Target: putative ribosomally synthesized peptide with nif11-like leader, from Prolixibacteraceae: MAINDAMKFIRESQKDYELRKQVNQCTPDDLFEKLKALGYEFDQSEFEESINMMHVKCQFEEQANQLMQTDMWFKMLLS
Starting binder, a nanobody: QVQLVETGGGLVQAGGSLRLSCATSGFTLRLYISGWYRQAPGKERELVASIVAKDYTNYADSVKGRFTISRDNAKNTISLEMNSLKPDDTAVYYCNIRQPFELGLNNWGQGTQVTVSS

In silico complex, binder last:
């Protein structure tokens, strides 16, 4: 499920340095295909929606900061 | 070895323009938050502009509409186009890079002086 996969990726990438390291090797053109091969099927709009949904639910500044870092990181991956 | 080298500073009259350039090496520029900061004598270093990616930029209120940050990942260059310069823009300008998630990597250039005369 696209939104569920995006939210799973967001949570796991915050905790997993090796996952981030693998994803950093992607080019913008092959990013979503390689994410799918890693078990995460979603598109850019579903990622953005997931960030927004999770941000609304943040109760602590640290949660919001980590989400902002993940969002910035994903924007870099697409650039 | 991470390197950041600023160029383009100098003396300019109020209302003039300058373009600062930061040459980078030793890392994949695309994967860093890039920024320009400035420090005037007796003041704290302050953010001027930052760029995460094309169309994802942030500016200090005092420079909004006058300054433009850009980045060329292929040329490993971070640029700051400064227009309508004011004496209050006088400062040493530093380029900066940092990574998301990891607070420890935070690299600065040596700085370049910008002086705006009235």
């Amino acid at each position: 499920m696209a939104i569920n996969d995006a939210m799973k990726f967001i949570r796991e990438s915050q905790k997993d340095y090796e996952l981030r390291k693998q994803v950093n090797q992607c080019t913008p053109d092959d990013l979503f295909e390689k994410l799918k091969a890693l078990g995460y099927e979603f598109d850019q709009s579903e990622f953005e929606e997931s960030i927004n949904m999770m941000h609304v639910k943040c109760q602590f500044e640290e949660q919001a900061n980590q989400l902002m870092q993940t969002d910035m990181w994903f924007k870099m991956l697409l650039s | 070895q991470v390197q950041l080298v600023e160029t383009g500073g100098g003396l300019v009259q109020a209302g003039g323009s300058l373009r600062l350039s930061c040459a980078t090496s030793g890392f994949t520029l695309r994967l860093y938050i890039s920024g320009w900061y400035r420090q005037a004598p007796g003041k704290e270093r302050e953010l001027v502009a930052s760029i995460v990616a094309k169309d994802y930029t942030n500016y200090a209120d005092s420079v909004k509409g006058r300054f433009t940050i850009s980045r060329d990942n292929a040329k490993n260059t971070i640029s700051l186009e400064m227009n309508s310069l004011k004496p209050d823009d006088t400062a040493v300008y530093y380029c900066n890079i940092r990574q998301p998630f990891e607070l420890g990597l935070n690299n600065w250039g040596q700085g370049t002086q910008v002086t705006v005369s009235s």

Both chains are numbered sequentially, so the nanobody numbers follow no antibody scheme. Structures and outcomes alike are computed here, not measured in a laboratory.

The site on the target is mostly helical. M72, W73, M76 and L77 offer nonpolar surface, R20 and K75 bring positive charge, and N24 and Q69 are polar. C26 and S79 sit in loops nearby.

The starting nanobody meets this site with three loops. In the first, the R30 side chain hydrogen-bonds to the target's backbone at C26, M76 and L77, L31 lies against N24, and I33 against M72 and M76. In the second, V52 shares those two methionines and Y56 covers K75. In the third, P100 and F101 meet the surface around Q69 and W73. Each design below changes the current lead, which at first is this starting nanobody.

## Design 1: Y56->S and F101->Q

The binder with Y56->S and F101->Q is a weaker predicted hit than the current lead, which stays. In the lead, Y56 rests on target K75, while F101 reaches Q14, R20, Q69, T70 and W73 and its backbone hydrogen-bonds to Q69. The variant's pose is too uncertain to read new contacts. Both replacements remove an aromatic ring, a plausible cost, but the pair cannot be separated.

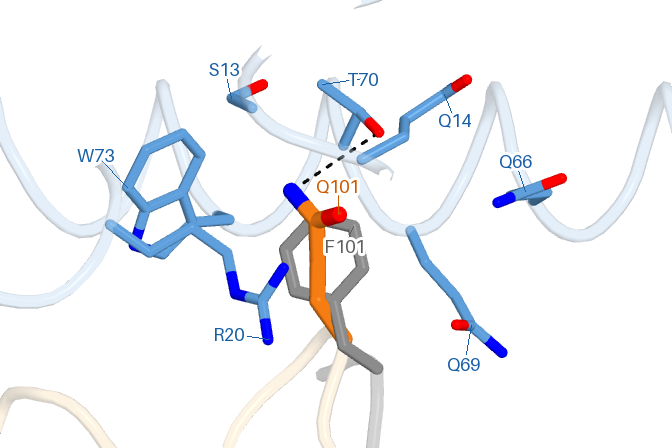
Close-up of F101->Q near target residues Q14, R20, Q69, T70 and W73, with the old side chain gray, the new one orange and the target blue. Each close-up shows one of several predicted models, with close polar atoms joined by dashes; only those that persist from model to model count as bonds in the text.

## Design 2: Y32->I, I33->L and Y56->F

Swapping in Y32->I, I33->L and Y56->F is predicted to leave a weaker binder of the target, so the lead is unchanged. Y32 only grazes M76, I33 sits on M72 and M76, and Y56 covers K75. All three new side chains are nonpolar, yet the model does not place them reliably. The contacts therefore don't explain the loss or assign it to one replacement.

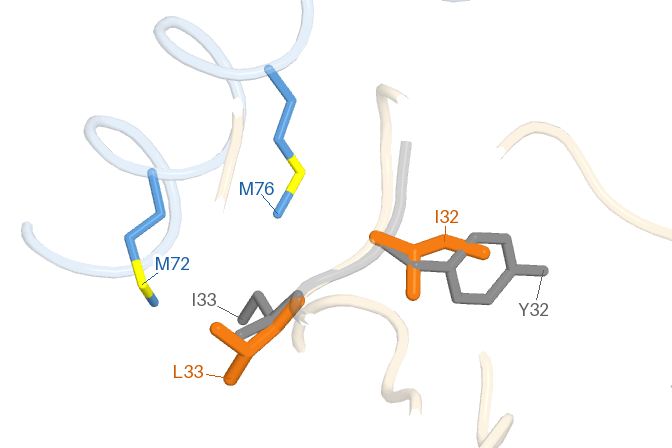
Close-up of Y32->I and I33->L, laid onto the earlier design's pose, beside target M72 and M76.

## Design 3: I33->Y

Where I33->Y is made, predicted affinity is about preserved; the current lead is kept. I33 touches target M72 and M76, whereas Y33 keeps only M76. Elsewhere, F101 loses its contact with Q14. Tyrosine is larger but still has a ring that can lie against a methionine, which may be why the change costs so little.

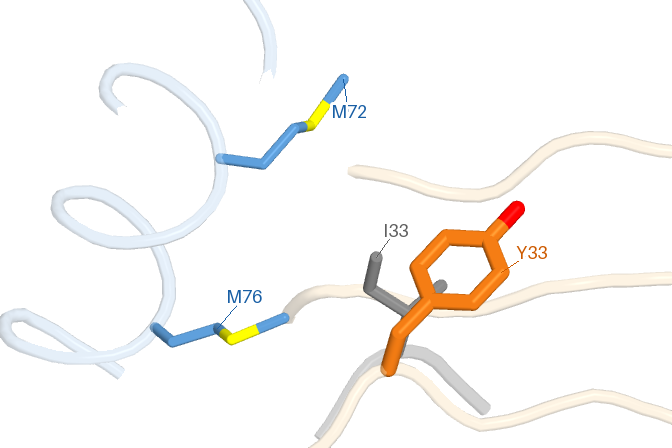
Close-up of I33->Y beside target M72 and M76.

## Design 4: Y32->F, I33->L and F101->D

In silico, Y32->F, I33->L and F101->D together should lower affinity for the target, and the lead stays. The most drastic change in chemistry is at 101, where a large aromatic side chain lying among Q14, R20, Q69, T70 and W73 becomes a small, negatively charged one. Losing that nonpolar bulk may hurt, even with R20 nearby. No dependable pose shows what D101 does, and the other two replacements may contribute.

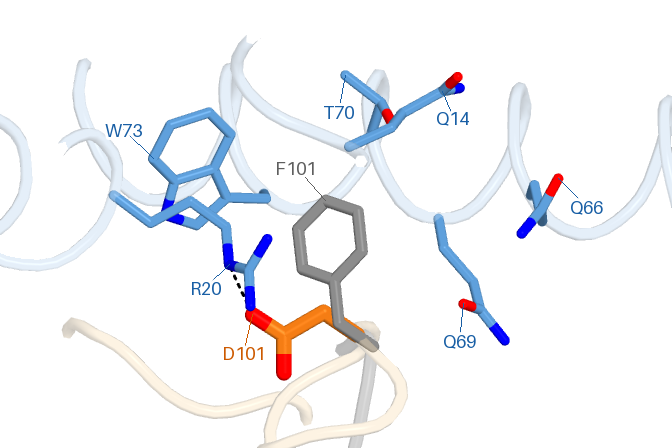
Close-up of F101->D near target Q14, R20, Q69, T70 and W73.

## Design 5: D55->P

As far as predicted binding to the target goes, D55->P is beneficial, and it becomes the current lead. Neither D55 nor P55 makes a lasting contact with the target, so the interface doesn't explain the gain. Proline restricts the backbone, and a steadier second loop is one possible reason, though nothing here tests it.

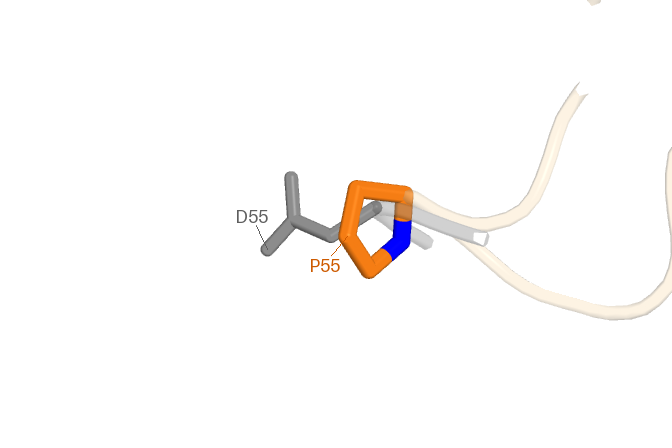
Close-up of D55->P, with no target residue close enough to be drawn.

## Design 6: L31->E

The binder with L31->E is a weaker predicted hit than the current lead, so P55 is kept and L31 stays. L31 lies against target N24, close to M76 and L77. Glutamate puts a negative charge where a nonpolar side chain was, and that probably suits this neighborhood less well. Its actual placement is unclear, because the variant has no reliable pose.

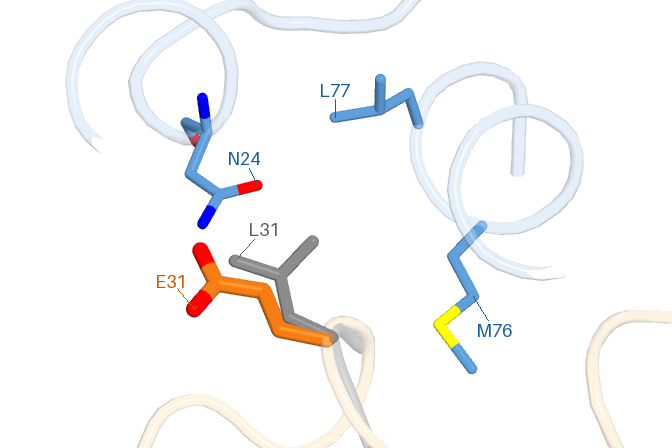
Close-up of L31->E, laid onto the earlier design's pose, near target N24, M76 and L77.

## Design 7: L31->N and Y32->V

Swapping in L31->N and Y32->V is predicted to leave a far weaker binder of the target; the lead stands. L31 gives up a nonpolar side chain beside N24 for a shorter polar one, while Y32, which only brushes M76, loses its ring. Either loss could matter. With no trustworthy pose and two changes at once, neither can be blamed alone.

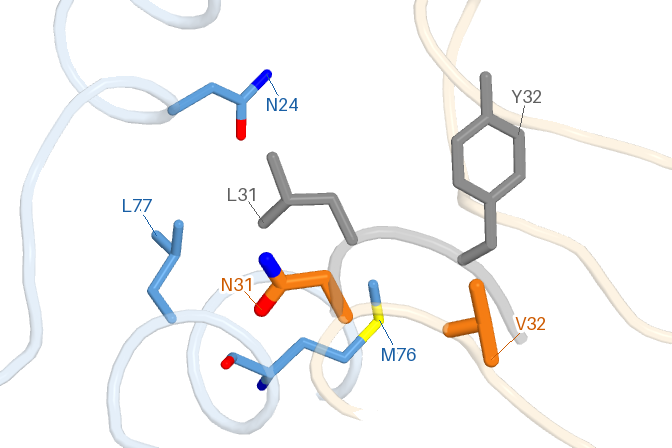
Close-up of L31->N and Y32->V near target N24, M76 and L77.

## Design 8: Y32->L

Where Y32->L is made, predicted affinity slips, and the current lead keeps its tyrosine. This replacement stands alone, so the loss belongs to position 32. Yet Y32 and L32 both make the same slight contact with target M76. The contacts don't explain the result; the tyrosine may matter within the binder's own loop.

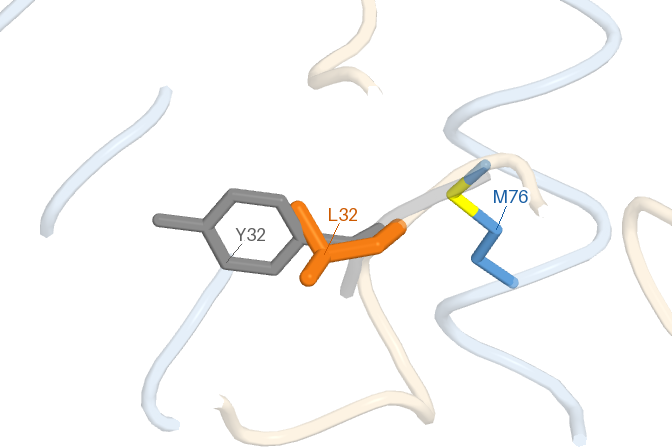
Close-up of Y32->L beside target M76.

## Design 9: R30->Y

In silico, R30->Y should lower affinity for the target by a large margin, so R30 remains in the lead. The arginine side chain hydrogen-bonds to the target's backbone at C26, M76 and L77 and also rests on S79. Tyrosine has no positive charge and fewer polar groups, so it probably cannot replace that whole set of bonds. The variant's own pose is not dependable.

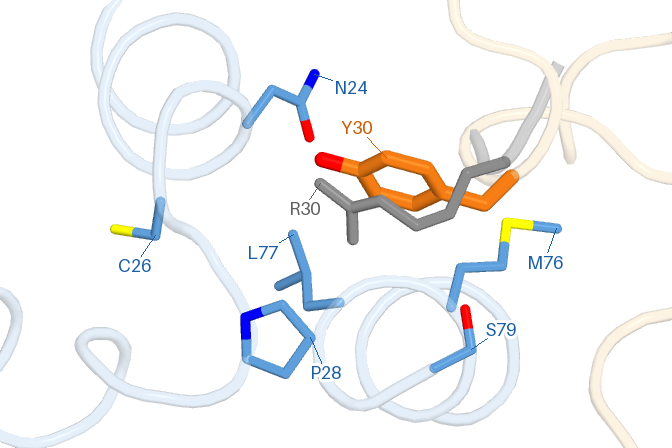
Close-up of R30->Y, laid onto the earlier design's pose, near target C26, M76, L77 and S79.

## Design 10: Y56->D and P100->F

As far as predicted binding goes, Y56->D with P100->F is strongly detrimental, and the lead is unchanged. Y56 covers target K75, and P100 sits against W73 and M76. Aspartate could in principle attract the lysine, but it lacks tyrosine's ring; phenylalanine is much bulkier than proline. Either change may be at fault, and no reliable pose helps to decide.

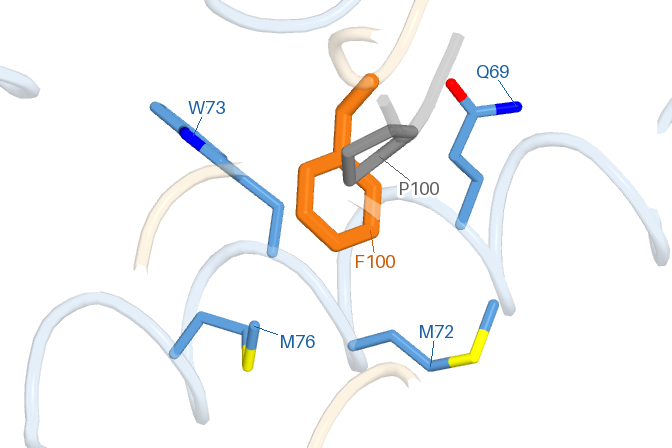
Close-up of P100->F near target Q69, M72, W73 and M76.

## Design 11: Y56->F

The binder with Y56->F is a predicted hit comparable to the current lead, which is retained. Y56 and F56 both rest on target K75. The two side chains differ only by a hydroxyl group, so the shared ring probably does most of the work here.

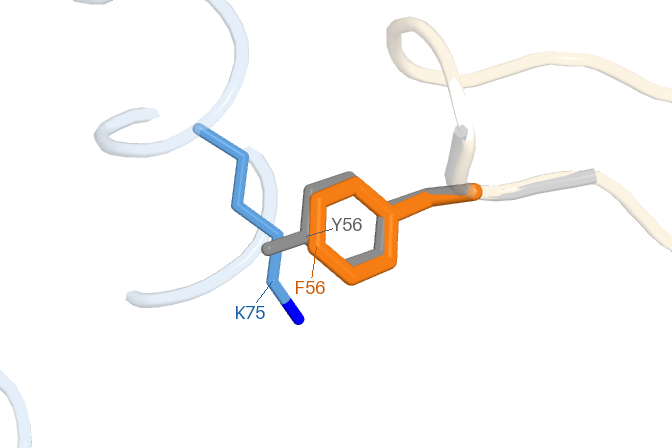
Close-up of Y56->F beside target K75.

## Design 12: R30->W and L103->H

Swapping in R30->W and L103->H is predicted to leave a far weaker binder of the target, and the lead stays. R30 again gives up its hydrogen bonds to the backbone of C26, M76 and L77. Tryptophan is large but uncharged, and probably cannot supply them all. L103 makes no lasting target contact, but its replacement may still contribute, and the variant's pose is unclear.

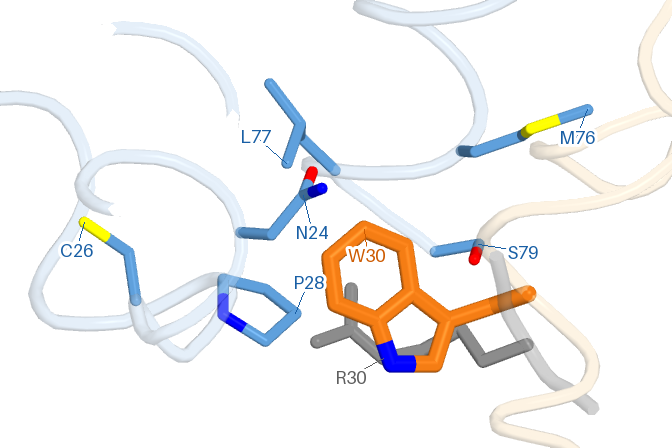
Close-up of R30->W, laid onto the earlier design's pose, near target C26, M76, L77 and S79.

## Design 13: I33->Y, V52->Y and F101->S

Where I33->Y, V52->Y and F101->S are made together, predicted affinity drops sharply; none is carried forward. I33 and V52 both touch target M72 and M76, while F101 covers R20, Q69, T70 and W73. Serine is small and polar, so much of that coverage is probably lost. Two added tyrosines may also crowd the methionines, and the set cannot be untangled.

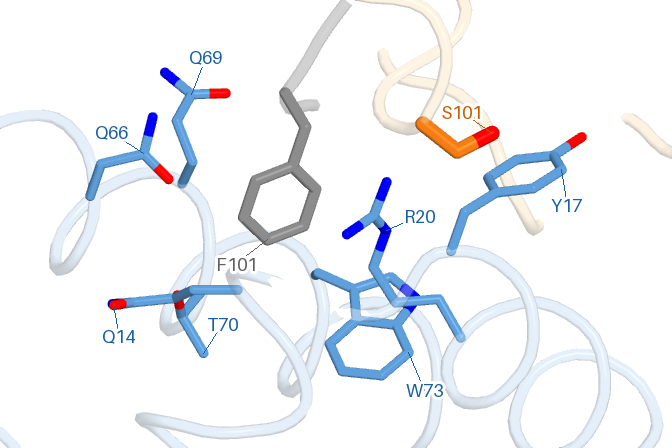
Close-up of F101->S, laid onto the earlier design's pose, near target R20, Q69, T70 and W73.

## Design 14: I33->V and V52->Y

In silico, I33->V with V52->Y should raise affinity for the target, and both enter the current lead. Before and after, positions 33 and 52 each touch M72 and M76. The smaller valine may make room for the larger tyrosine, whose ring offers more surface to the methionines. The gain belongs to the pair, since neither is tested alone here.

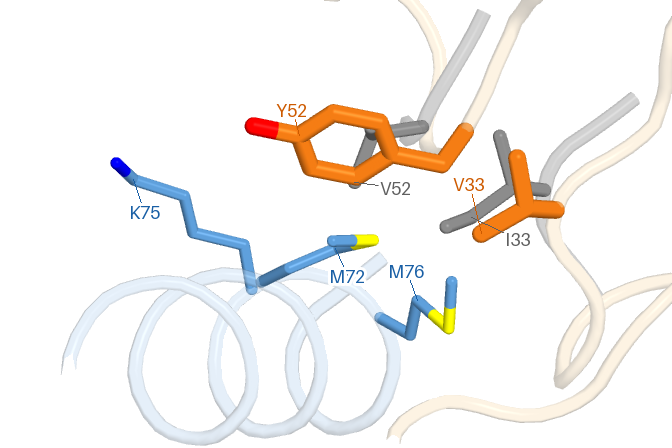
Close-up of I33->V and V52->Y near target M72, K75 and M76.

## Design 15: L31->I and Y52->V

As far as predicted binding goes, L31->I with Y52->V is strongly detrimental, so the lead keeps L31 and Y52. L31 now lies against target N24, M76 and L77, and Y52 against M72 and M76. Isoleucine is as nonpolar as leucine but shaped differently; valine gives up the ring. The loss of the ring is a reasonable suspect, but the pair has no dependable pose.

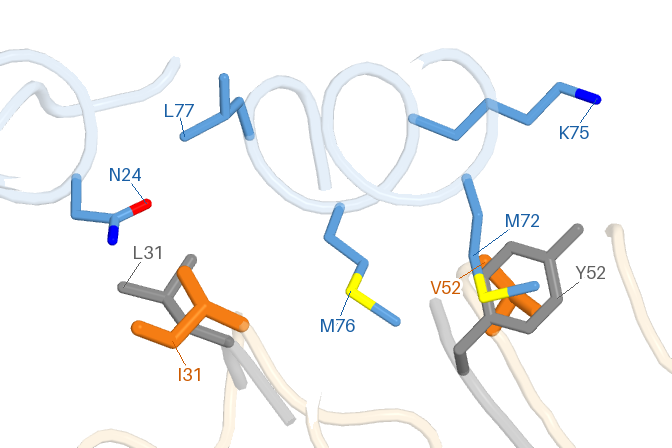
Close-up of L31->I and Y52->V near target N24, M72, M76 and L77.

## Design 16: R98->Y, F101->M and L105->E

The binder with R98->Y, F101->M and L105->E is a stronger predicted hit than the current lead, and all three are carried forward. R98 gives up a hydrogen bond to target Q69, and Y98 only skims M72. M101 still covers Q14, R20, Q69, T70 and W73, though without the backbone hydrogen bond to Q69. Position 105 touches nothing before or after. Meanwhile the unchanged E102 gains a salt bridge with R20 and contact with Y17, and P100 gains Q69. That new charge pairing may help, but no single replacement earns the credit.

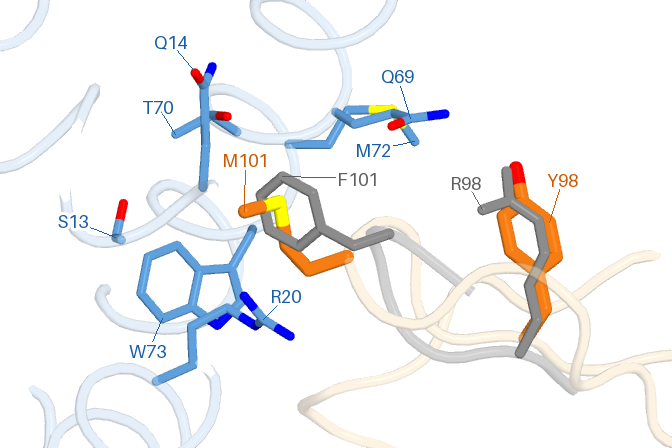
Close-up of R98->Y and F101->M near target Q14, R20, Q69, T70, M72 and W73.

## Design 17: P100->N

Swapping in P100->N is predicted to leave a far weaker binder of the target, and the lead keeps its proline. P100 touches Q69, M72, W73 and M76. Asparagine is polar, which probably suits the tryptophan and methionines poorly. Its pose is not reliable enough to show what replaces those contacts.

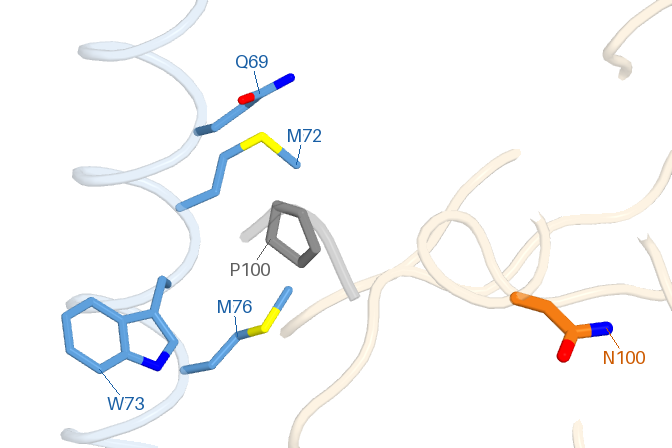
Close-up of P100->N, laid onto the earlier design's pose, near target Q69, M72, W73 and M76.

## Design 18: Y52->I

Where Y52->I is made, predicted affinity falls sharply, and Y52 stays. The tyrosine touches target M72, K75 and M76; isoleucine keeps both methionines but loses K75. Nearby, A53 loses K75 and M76, and R30 loses S79. The smaller side chain, without a ring, probably covers less of the surface.

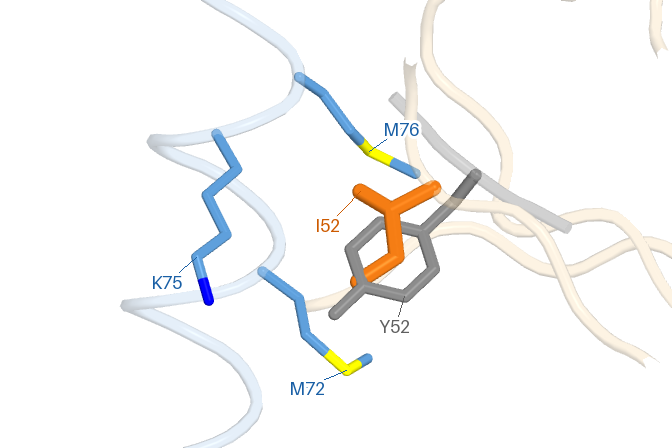
Close-up of Y52->I near target M72, K75 and M76.

## The best design and what the site wants

The overall best is Design 16, predicted to be far better than the starting nanobody, with a moderately confident interface.

Final binder: QVQLVETGGGLVQAGGSLRLSCATSGFTLRLYVSGWYRQAPGKERELVASIYAKPYTNYADSVKGRFTISRDNAKNTISLEMNSLKPDDTAVYYCNIYQPMELGENNWGQGTQVTVSS

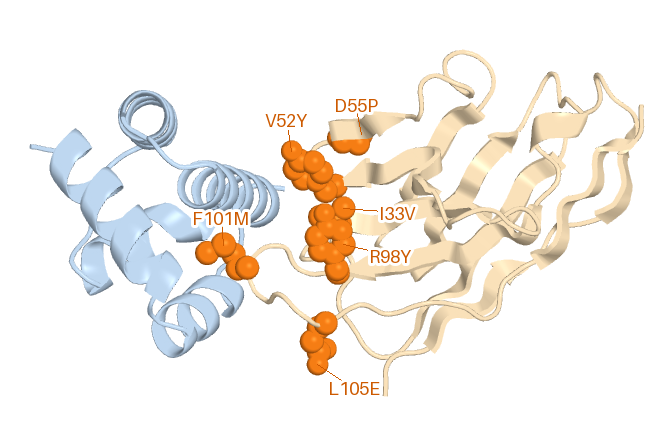
The whole final complex, with the target pale blue, the binder pale orange and the side chains that differ from the start as orange spheres.

The predictions favor keeping R30, whose side chain bonds to the target's backbone at C26, M76 and L77. Tyrosine alone costs a great deal there, and tryptophan fares no better in company. At 31, leucine is the safest choice: glutamate alone is worse, while asparagine and isoleucine fail only in combinations. Y32 is worth keeping, although its contacts don't say why.

Over M72 and M76, the predictions favor a compact V33 beside an aromatic Y52. Tyrosine at 33 is roughly neutral on its own in the starting background, but Y52->I is costly in the later lead. At 56, an aromatic ring over K75 suffices, with tyrosine and phenylalanine about equal.

In the third loop, P100 suits the surface around W73 and M76, and asparagine should be avoided. Position 101 appears to want a large nonpolar side chain, phenylalanine or methionine; glutamine, aspartate and serine all appear in weaker designs, though always with other changes. E102 can pair with R20. Finally, D55->P shows that a position without target contact can still matter to the prediction.